# Editing a nanobody against the fimbrial-like protein YdeS

The target was YdeS, an uncharacterized fimbrial-like protein from Escherichia coli.

Target sequence: ADSVIKISGRVLDYGCTVSSDSLNFTVDLQKNSARQFPTTGSTSPAVPFQITLSECSKGTTGVRVAFNGIEDAENNTLLKLDEGSNTASGLGIEILDANMRPVKLNDLHAGMQWIPLVPEQNNILPYSARLKSTQKSVNPGLVRASATFTLEFQ

Starting nanobody (VHH): AVQLQASGGGFVQPGGSLRLSCAASGFTPNVFAIGWFRQAPGKEREFVSAIFWYLDLAYYADSVKGRFTISRDNSKNTVYLQMNSLRAEDTATYYCAAMSPVAPNTEKGVDYWGQGTQVTVSS

Structure prediction before any mutation:
Amino acid sequence: ADSVIKISGRVLDYGCTVSSDSLNFTVDLQKNSARQFPTTGSTSPAVPFQITLSECSKGTTGVRVAFNGIEDAENNTLLKLDEGSNTASGLGIEILDANMRPVKLNDLHAGMQWIPLVPEQNNILPYSARLKSTQKSVNPGLVRASATFTLEFQ
Amino acid sequence: AVQLQASGGGFVQPGGSLRLSCAASGFTPNVFAIGWFRQAPGKEREFVSAIFWYLDLAYYADSVKGRFTISRDNSKNTVYLQMNSLRAEDTATYYCAAMSPVAPNTEKGVDYWGQGTQVTVSS
């Protein structure tokens, strides 16, 4: 089955340019079977992705990133799968930071730590995404979800 | 402070292989990348490869793609660079480096340098 997350970006203020490859892209979460999810909270392998920042102004020293999307009804840390006739059930999509820690969805920038930037260089914001079960067993089907990221610069 | 110890350099004929090791120690941030730069006599130091410590995400210079493989063993705090199909132009001093997680492919992002290890590829 085809498992993907579509990611779109928005910039809240001046600082860096988001590279065109990062503004709107799809992450292929690979093929996964229901047997990978024997208990609630089971996960698929994480698939890395990145947001590339270019042309950062000299005064820009940090960035914070919020991911927004529709939350899973049973686990609000997960993206809800898109509705459809062949959609899988008992799963959501988890976004992880560079330390493999879950990223909270729909969080306010003001509570986040700044990610320090390296001046006068392209900067890379690494993340990963994976499936995570919300029920004891999962029903197979299509896995699609969408998220938007928003950037605030320091 | 982070300490980086590179080893595994040596002399090898063209087409041969070597594996470099970089052992890391000291207090570090939870998120970083470790990689390799090289400098041939009379040339600028150039990026070779890097890997994130906690992610399976790696980068390679175009000149080494398909021939070199970077890997890590977190249980040994060590990063490896497997160098295959070596060529004369791979001759250089190889430096292990710890890099900012946001700039893992440029020396401007290097926080700590290790000592160099010499790789010589000649007939």

Residues are numbered sequentially along each chain, not by an antibody scheme. The structures and binding effects described here were all computed, and none was measured.

The target site combined strand residues (Pro48, Gln50 and the stretch from Asn123 to Pro126) with loops around Asn99 and Val118. Of the nanobody's three binding loops, CDR1 initially met target Ala98 and Asn99, while CDR2 lay mainly over the strands. CDR3 reached target residues from Leu117 to Ile124. Each variant was made from the working design, the best so far, and compared with it.

## 1. Pro104Ala

Pro104Ala, in CDR3, was expected to reduce affinity. The proline ring had rested against target Ile124, and the variant could not be placed on the target with confidence. Alanine offers less nonpolar surface, so it may have been too small to keep that contact.

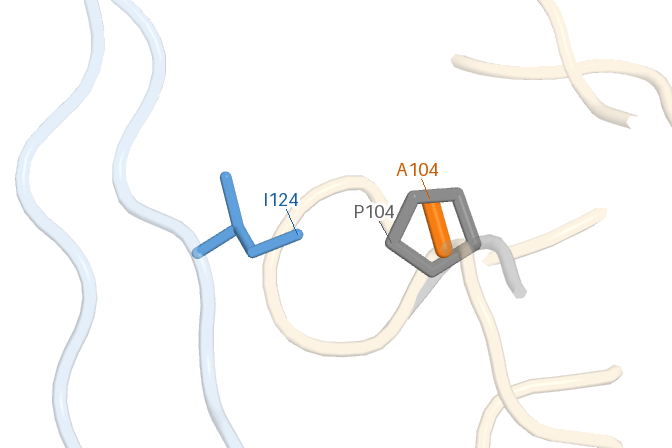
Pro104Ala is shown near target Ile124, with the old side chain in gray, the new one in orange and the target in blue. In every panel, a dashed line is a polar contact in that particular model; the description keeps to bonds found in a majority of the models.

## 2. Asn30Asp + Phe52Trp + Gly109Trp

Together, Asn30Asp + Phe52Trp + Gly109Trp were expected to hurt binding. Phe52 in CDR2 had lain against target Pro126, while Asn30 and Gly109 only grazed target Asn99 and Val118, respectively. No reliable pose emerged. The tryptophans may have crowded the interface, but their effects could not be separated from that of the new charge.

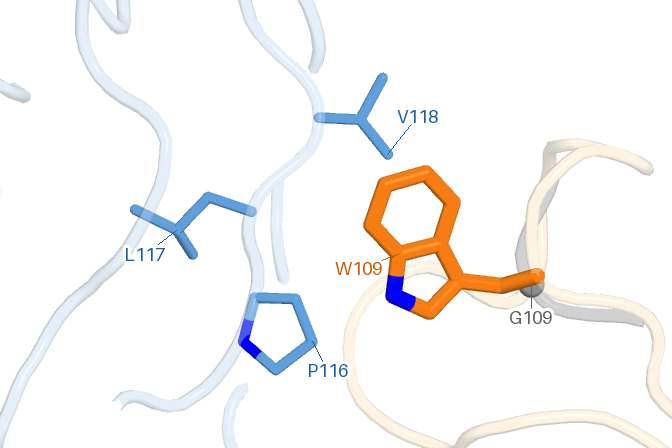
Gly109Trp is shown with target Pro116, Leu117 and Val118, the old binder overlaid on the new pose.

## 3. Asn30Thr

Lower affinity was expected from Asn30Thr. This CDR1 asparagine had made only glancing contact with target Asn99, and the variant's placement was uncertain. So slight a contact did not explain the loss.

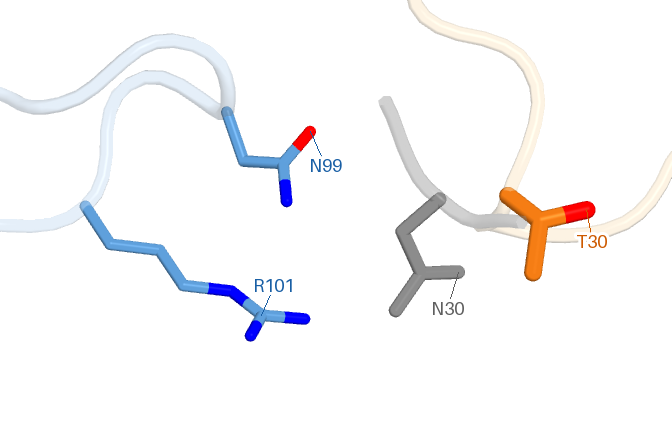
Asn30Thr appears with target Asn99 and Arg101.

## 4. Phe52Met + Leu55Tyr + Val102Tyr

The set Phe52Met + Leu55Tyr + Val102Tyr was expected to reduce affinity. Phe52 and Leu55 had shared target Pro126, with Leu55 also reaching target Ala98 and Met100. Val102 had nestled among target Leu117, Asn123 and Ile124, forming a backbone hydrogen bond with the last. The variant lacked a dependable pose. Backbone pairing holds two chains close, which may have left little room for tyrosine at 102.

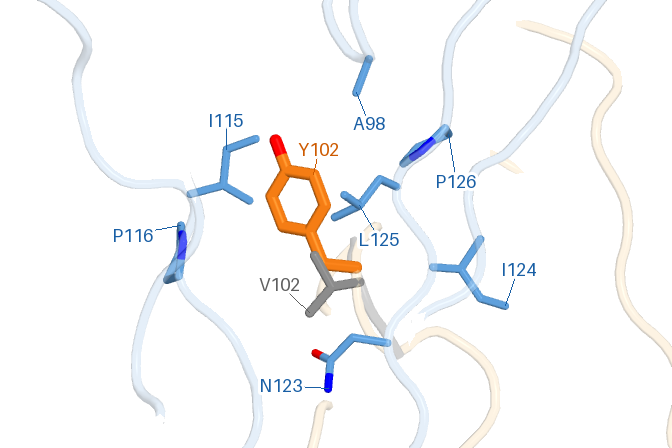
Val102Tyr is drawn with target residues including Ile115, Asn123, Ile124 and Pro126.

## 5. Phe32Tyr + Tyr54Met + Leu55Ile

The set Phe32Tyr + Tyr54Met + Leu55Ile was expected to enhance affinity, and it became the working design. Phe32 in CDR1 had lacked a steady partner, whereas Tyr32, with its added hydroxyl, touched and hydrogen-bonded to target Asn99. In CDR2, flexible Met54 settled against target Asn99 and Met100, which Tyr54 had only brushed.

Ile55 kept target Ala98 and Pro126, gave up Met100, and gained Pro48 and Tyr127, suggesting that its branched shape suited the strand surface. All three positions made new contacts, so none could take sole credit.

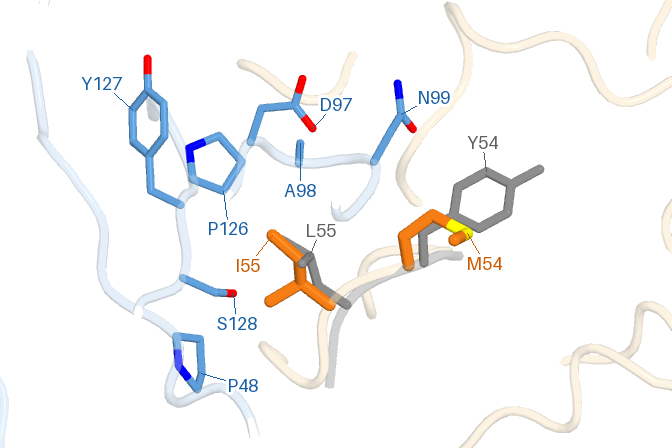
Leu55Ile and Tyr54Met are shown with target residues including Pro48, Ala98, Asn99, Pro126 and Tyr127.

## 6. Ile34Met + Pro104Val + Glu107Val

Combining Ile34Met + Pro104Val + Glu107Val was expected to hurt binding badly. Of the replaced residues, only Pro104 had held a steady contact, with target Ile124. The variant had no trustworthy pose. Edits at 34 or 107 might have altered how the loops were supported, but the contacts left the cause open.

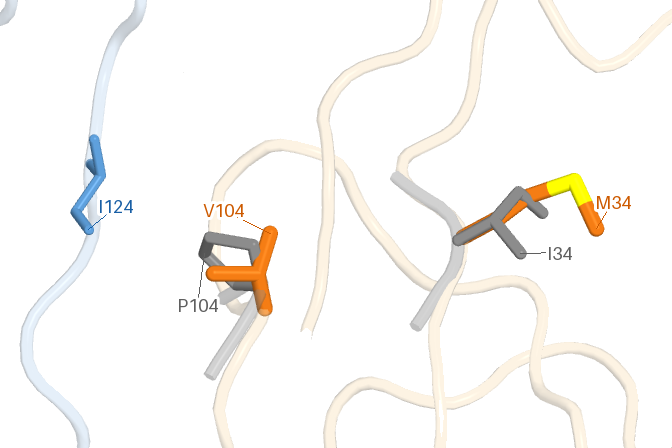
Pro104Val and Ile34Met appear with target Ile124.

## 7. Pro29Asp + Ser100Leu + Pro101Thr + Val110Tyr

A large drop in affinity was expected from Pro29Asp + Ser100Leu + Pro101Thr + Val110Tyr. Pro29 had skimmed target Asn99, Ser100 target Val118, and Pro101 target Ile124 and Pro126, while Val110 had no regular partner. With the new complex poorly defined, these faint contacts could not single out a harmful edit.

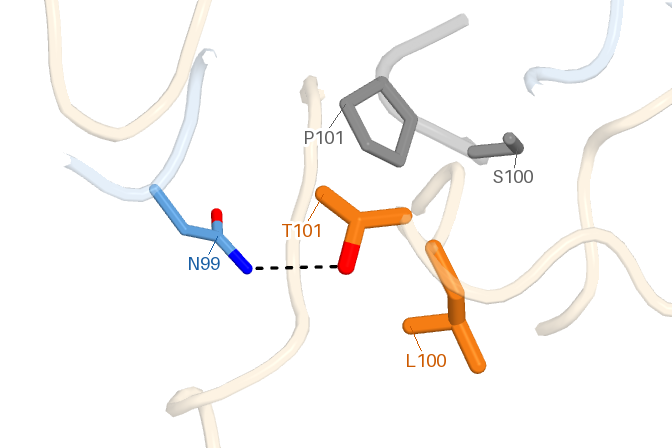
Pro101Thr and Ser100Leu are shown with target Asn99, the old binder superimposed on the new pose.

## 8. Gly109Val

On its own, Gly109Val was expected to reduce affinity sharply. Gly109 had sat just within reach of target Val118, and the variant found no convincing pose. Glycine fits tight spaces and allows backbone angles that valine disfavors, and CDR3 may have depended on either property.

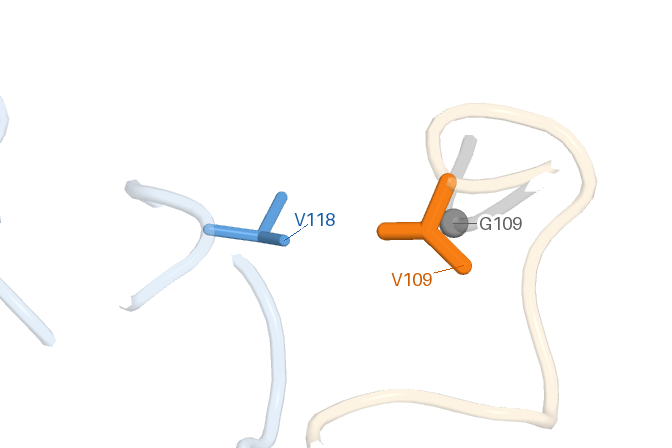
Gly109Val is drawn with target Val118.

## 9. Tyr32Phe + Ile55Gly + Ser100Val

Tyr32Phe + Ile55Gly + Ser100Val was expected to hurt binding greatly. It removed the hydroxyl from Tyr32, the hydrogen-bond partner of target Asn99, and the side chain that had bridged target Pro48, Ala98, Pro126 and Tyr127. Either loss plausibly contributed, although there was no reliable pose to inspect and the edit at 100 may also have mattered.

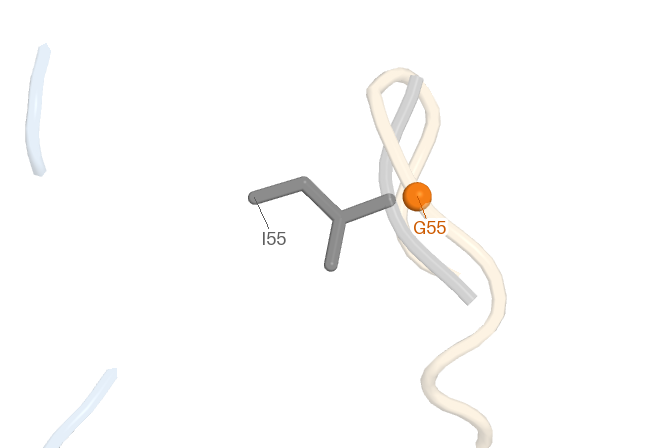
Ile55Gly is shown with the old binder overlaid on the new pose and no target residue close enough to draw.

## 10. Ile55Glu + Val102Phe + Lys108Val

Affinity was expected to fall steeply with Ile55Glu + Val102Phe + Lys108Val. The binding geometry became uncertain. Glutamate would have brought a charge into the largely nonpolar patch around target Pro126, and phenylalanine would have added bulk beside the backbone bond to target Ile124. The lysine that had leaned on target Gln121 was also gone.

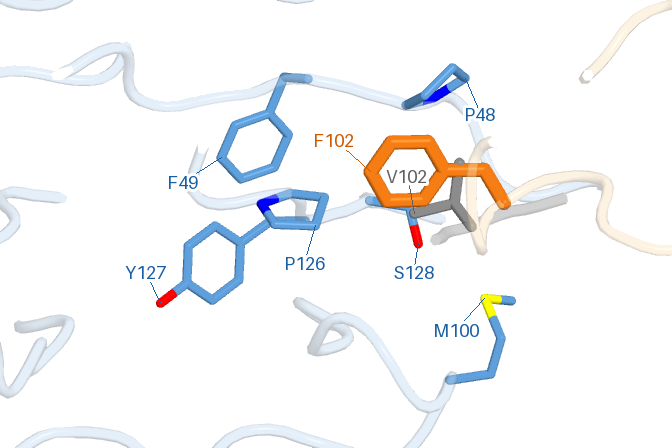
Val102Phe appears with target residues including Pro48, Met100 and Pro126, the old binder laid over the new pose.

## 11. Tyr32Lys + Leu57Trp + Val102Met + Gly109Tyr

The edits Tyr32Lys + Leu57Trp + Val102Met + Gly109Tyr were expected to reduce affinity severely. They replaced the tyrosine bonded to target Asn99 and the valine paired with target Ile124. They also put large rings where Leu57 had lightly met the target strands and Gly109 had grazed target Val118. Crowding was one possible cause, though no firm pose was available to check.

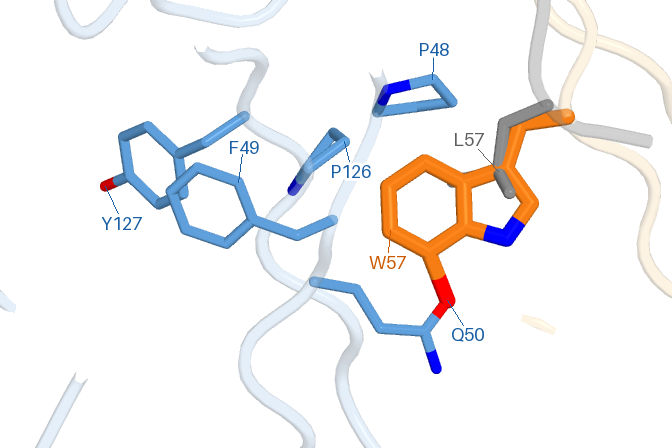
Leu57Trp is shown with target residues including Pro48, Gln50 and Pro126.

## 12. Asn30Ser + Pro101Thr + Val102Thr

Asn30Ser + Pro101Thr + Val102Thr was expected to hurt binding. Ser30 gained a backbone hydrogen bond to target Asn99, while Thr101 remained as marginal as the proline. Thr102 kept the backbone bond to target Ile124 and added a hydrogen bond to target Asn123, but lost target Leu117.

Elsewhere, Leu57 and Tyr59 gained contact with target Gln50, and Met54 left target Met100. The new hydrogen bonds perhaps failed to repay the lost nonpolar packing, since polar groups must give up water to form them.

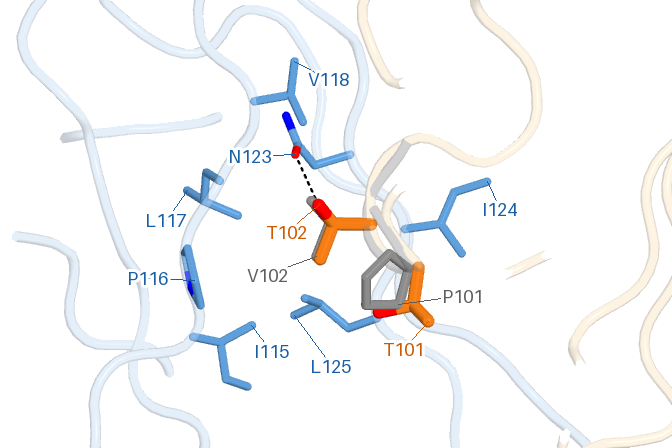
Val102Thr and Pro101Thr are drawn with target residues including Leu117, Asn123 and Ile124.

## 13. Pro29Asp + Ala33Leu + Pro101Thr + Pro104Val

Pro29Asp + Ala33Leu + Pro101Thr + Pro104Val was expected to help binding, and all four edits were carried forward. Asp29 formed a salt bridge with target Arg101. Binder Thr101 lay along target Pro116, Leu117 and Val118, whereas the proline had only skimmed the neighboring strand. Val104 kept the contact with target Ile124, and Leu33 had no steady partner.

Tyr32, Phe52 and Val102 picked up target Ala98, Ile124 and Ile115, respectively, while Lys108 lost target Gln121. Removing two prolines may have let CDR3 fit more closely. Every edit but Ala33Leu had appeared in a losing variant, so a group's result was a poor guide to its individual members.

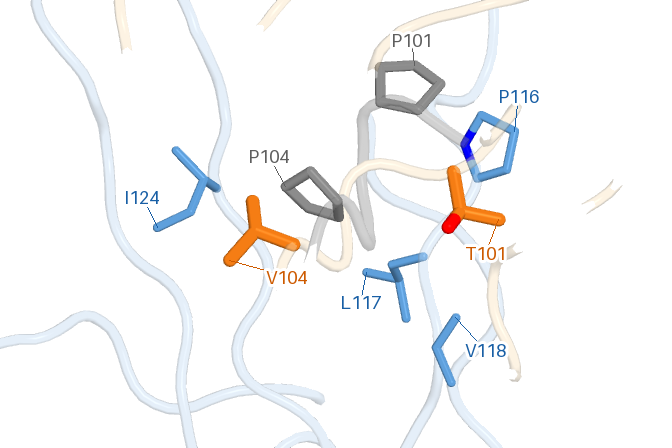
Pro101Thr and Pro104Val are shown with target Pro116, Leu117, Val118 and Ile124, the old binder overlaid on the new pose.

## 14. Met54Trp + Tyr59Gln + Val102His + Thr106His

Much weaker binding was expected from Met54Trp + Tyr59Gln + Val102His + Thr106His. Trp54 held target Asn99 but not Met100. Gln59 preserved the hydrogen bond to target Gln50 without the tyrosine's packing on Gln50 and Ile124, and His106 stayed on target Gln121.

His102 remained bonded to target Ile124 but traded target Leu117 and Asn123 for Leu125 and Pro126, losing a backbone bond to target Pro116. Its neighbors Thr101 and Ala103 also lost contacts, suggesting that CDR3 had loosened from the target loop.

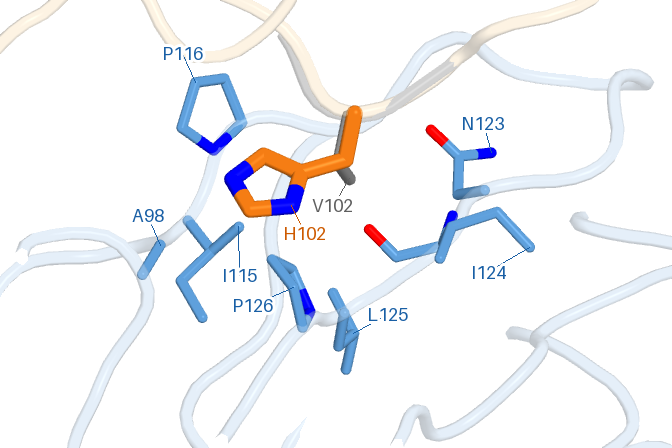
Val102His appears with target residues including Ile115, Ile124, Leu125 and Pro126.

## 15. Phe52Tyr + Tyr59Asn + Val102Ile + Gly109Ile

Together, Phe52Tyr + Tyr59Asn + Val102Ile + Gly109Ile were expected to reduce affinity greatly. Phe52, Tyr59 and Val102 had all pressed on target Ile124, and the variant could not be positioned reliably. The edits at 52 and 102 were chemically modest, but Asn59 lacked a ring and Ile109 resembled the valine that had been unfavorable there on its own.

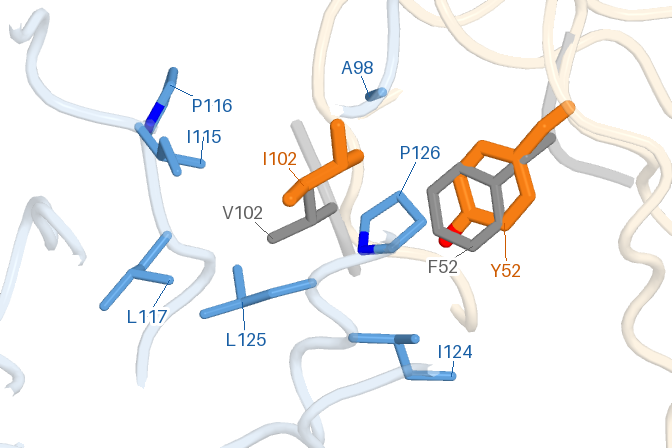
Val102Ile and Phe52Tyr are drawn with target residues including Ile115, Leu117, Ile124 and Pro126.

## 16. Met54Gln + Leu57Trp + Val104Met

Binding was expected to suffer heavily from Met54Gln + Leu57Trp + Val104Met. Met54 had covered target Asn99 and Met100, Leu57 target Pro48 and Pro126, and Val104 target Ile124. No credible pose remained. Added polarity at 54, or larger side chains at 57 and 104, may have spoiled these mostly nonpolar fits.

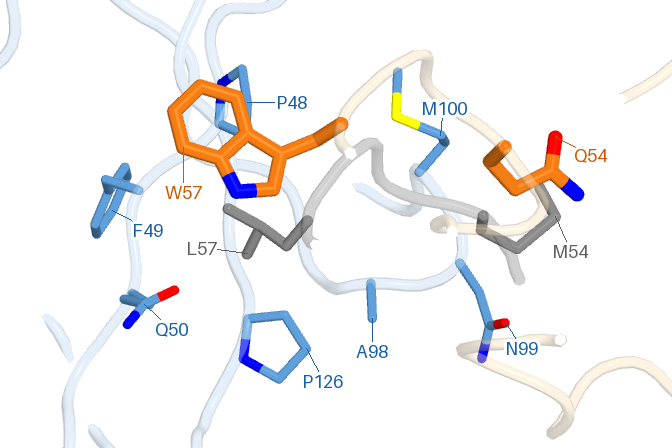
Met54Gln and Leu57Trp are shown with target residues including Pro48, Asn99, Met100 and Pro126.

## 17. Ser100Leu

On its own, Ser100Leu was expected to enhance affinity, and it joined the working design. Both side chains only brushed target Pro116, so the contacts did not explain the gain. Leucine may have steadied CDR3 in this background. The same edit had been part of variant 7, where different companions may have masked or reversed its effect.

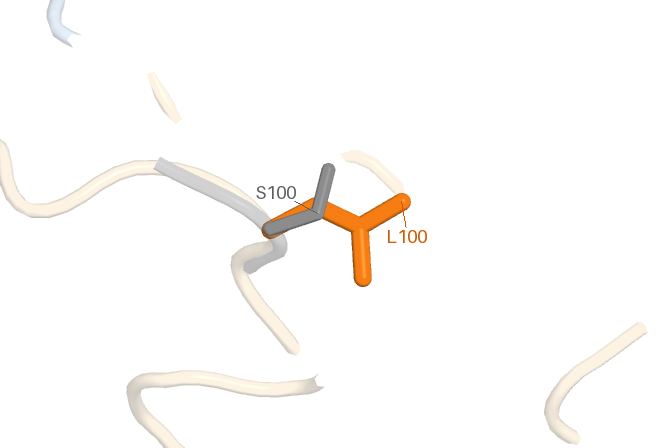
Ser100Leu is shown with no target residue near enough to draw.

## 18. Phe52Ile + Val102Tyr + Thr106Ile + Gly109Val

The combination Phe52Ile + Val102Tyr + Thr106Ile + Gly109Val was expected to hurt binding severely. The nanobody took a different pose, in which Ile52 kept target Pro126 but lost Ile124. Tyr102 gave up the valine's contacts for a backbone bond to target Trp114. Ile106 moved from target Gln121 to Trp114, Pro116 and Gln154, and Val109 grazed target Pro119. These contacts apparently made a poor substitute for the cluster around target Ile124.

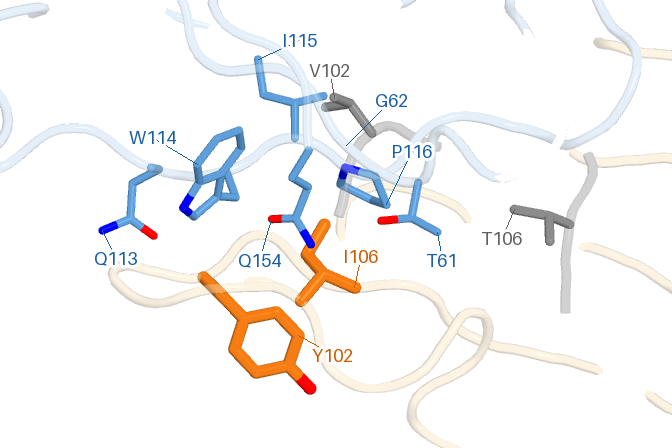
Val102Tyr and Thr106Ile appear with target residues including Trp114, Pro116 and Gln154, the old binder superimposed on the new pose.

## 19. Asp111Ala

Asp111Ala was expected to leave affinity essentially unchanged and was not kept. Neither residue at this CDR3 position had a steady target partner. Elsewhere, target Met100 passed from Met54 to Ile55, which lost target Pro48. The acidic side chain seemed to matter little to predicted binding.

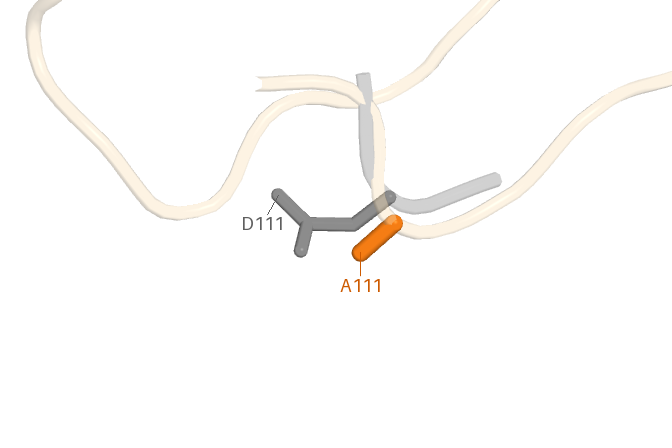
Asp111Ala is shown with no target residue within drawing range.

## The final design

The best design was variant 17, which carried Pro29Asp + Phe32Tyr + Ala33Leu + Tyr54Met + Leu55Ile + Ser100Leu + Pro101Thr + Pro104Val. It was expected to bind far better than the starting nanobody, and its interface was modelled with confidence.

Final sequence: AVQLQASGGGFVQPGGSLRLSCAASGFTDNVYLIGWFRQAPGKEREFVSAIFWMIDLAYYADSVKGRFTISRDNSKNTVYLQMNSLRAEDTATYYCAAMLTVAVNTEKGVDYWGQGTQVTVSS

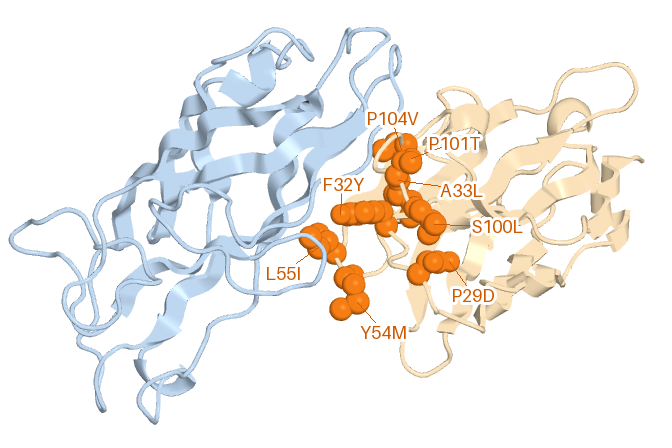
The final complex is shown with the target in pale blue, the binder in pale orange and the side chains that differ from the start as orange spheres.

## What YdeS wants from a binder

The predictions favored a CDR3 that paired its backbone with the target and packed through compact side chains. Val102 was central, bonding to the backbones of target Pro116 and Ile124 while touching Ile115, Leu117 and Asn123. Every variant that replaced it fared worse, though always with other edits present. Around it, Thr101 and Ala103 met target Val118, Val104 covered target Ile124, and Thr106 reached target Gln121.

In CDR2, the predictions favored a nonpolar surface: aromatic Phe52 and aliphatic Ile55 and Leu57 around target Pro126, with flexible Met54 on target Asn99 and Met100. Tyr59 supplied both a ring against target Ile124 and a hydrogen bond to target Gln50. In CDR1, Tyr32 finished against target Ala98, Ile115 and Pro116. Neither its earlier hydrogen bond nor the Asp29 salt bridge was among the final contacts, making them less certain anchors.

The models favored keeping glycine at binder position 109 and, in the final background, leucine at 100, although both scarcely reached the target. They disfavored alanine at 104 and threonine at 30 as single edits. On the weaker evidence of grouped edits, they also argued against rings at 102, tryptophan at 57, glycine or glutamate at 55, and giving up nonpolar packing for extra hydrogen bonds.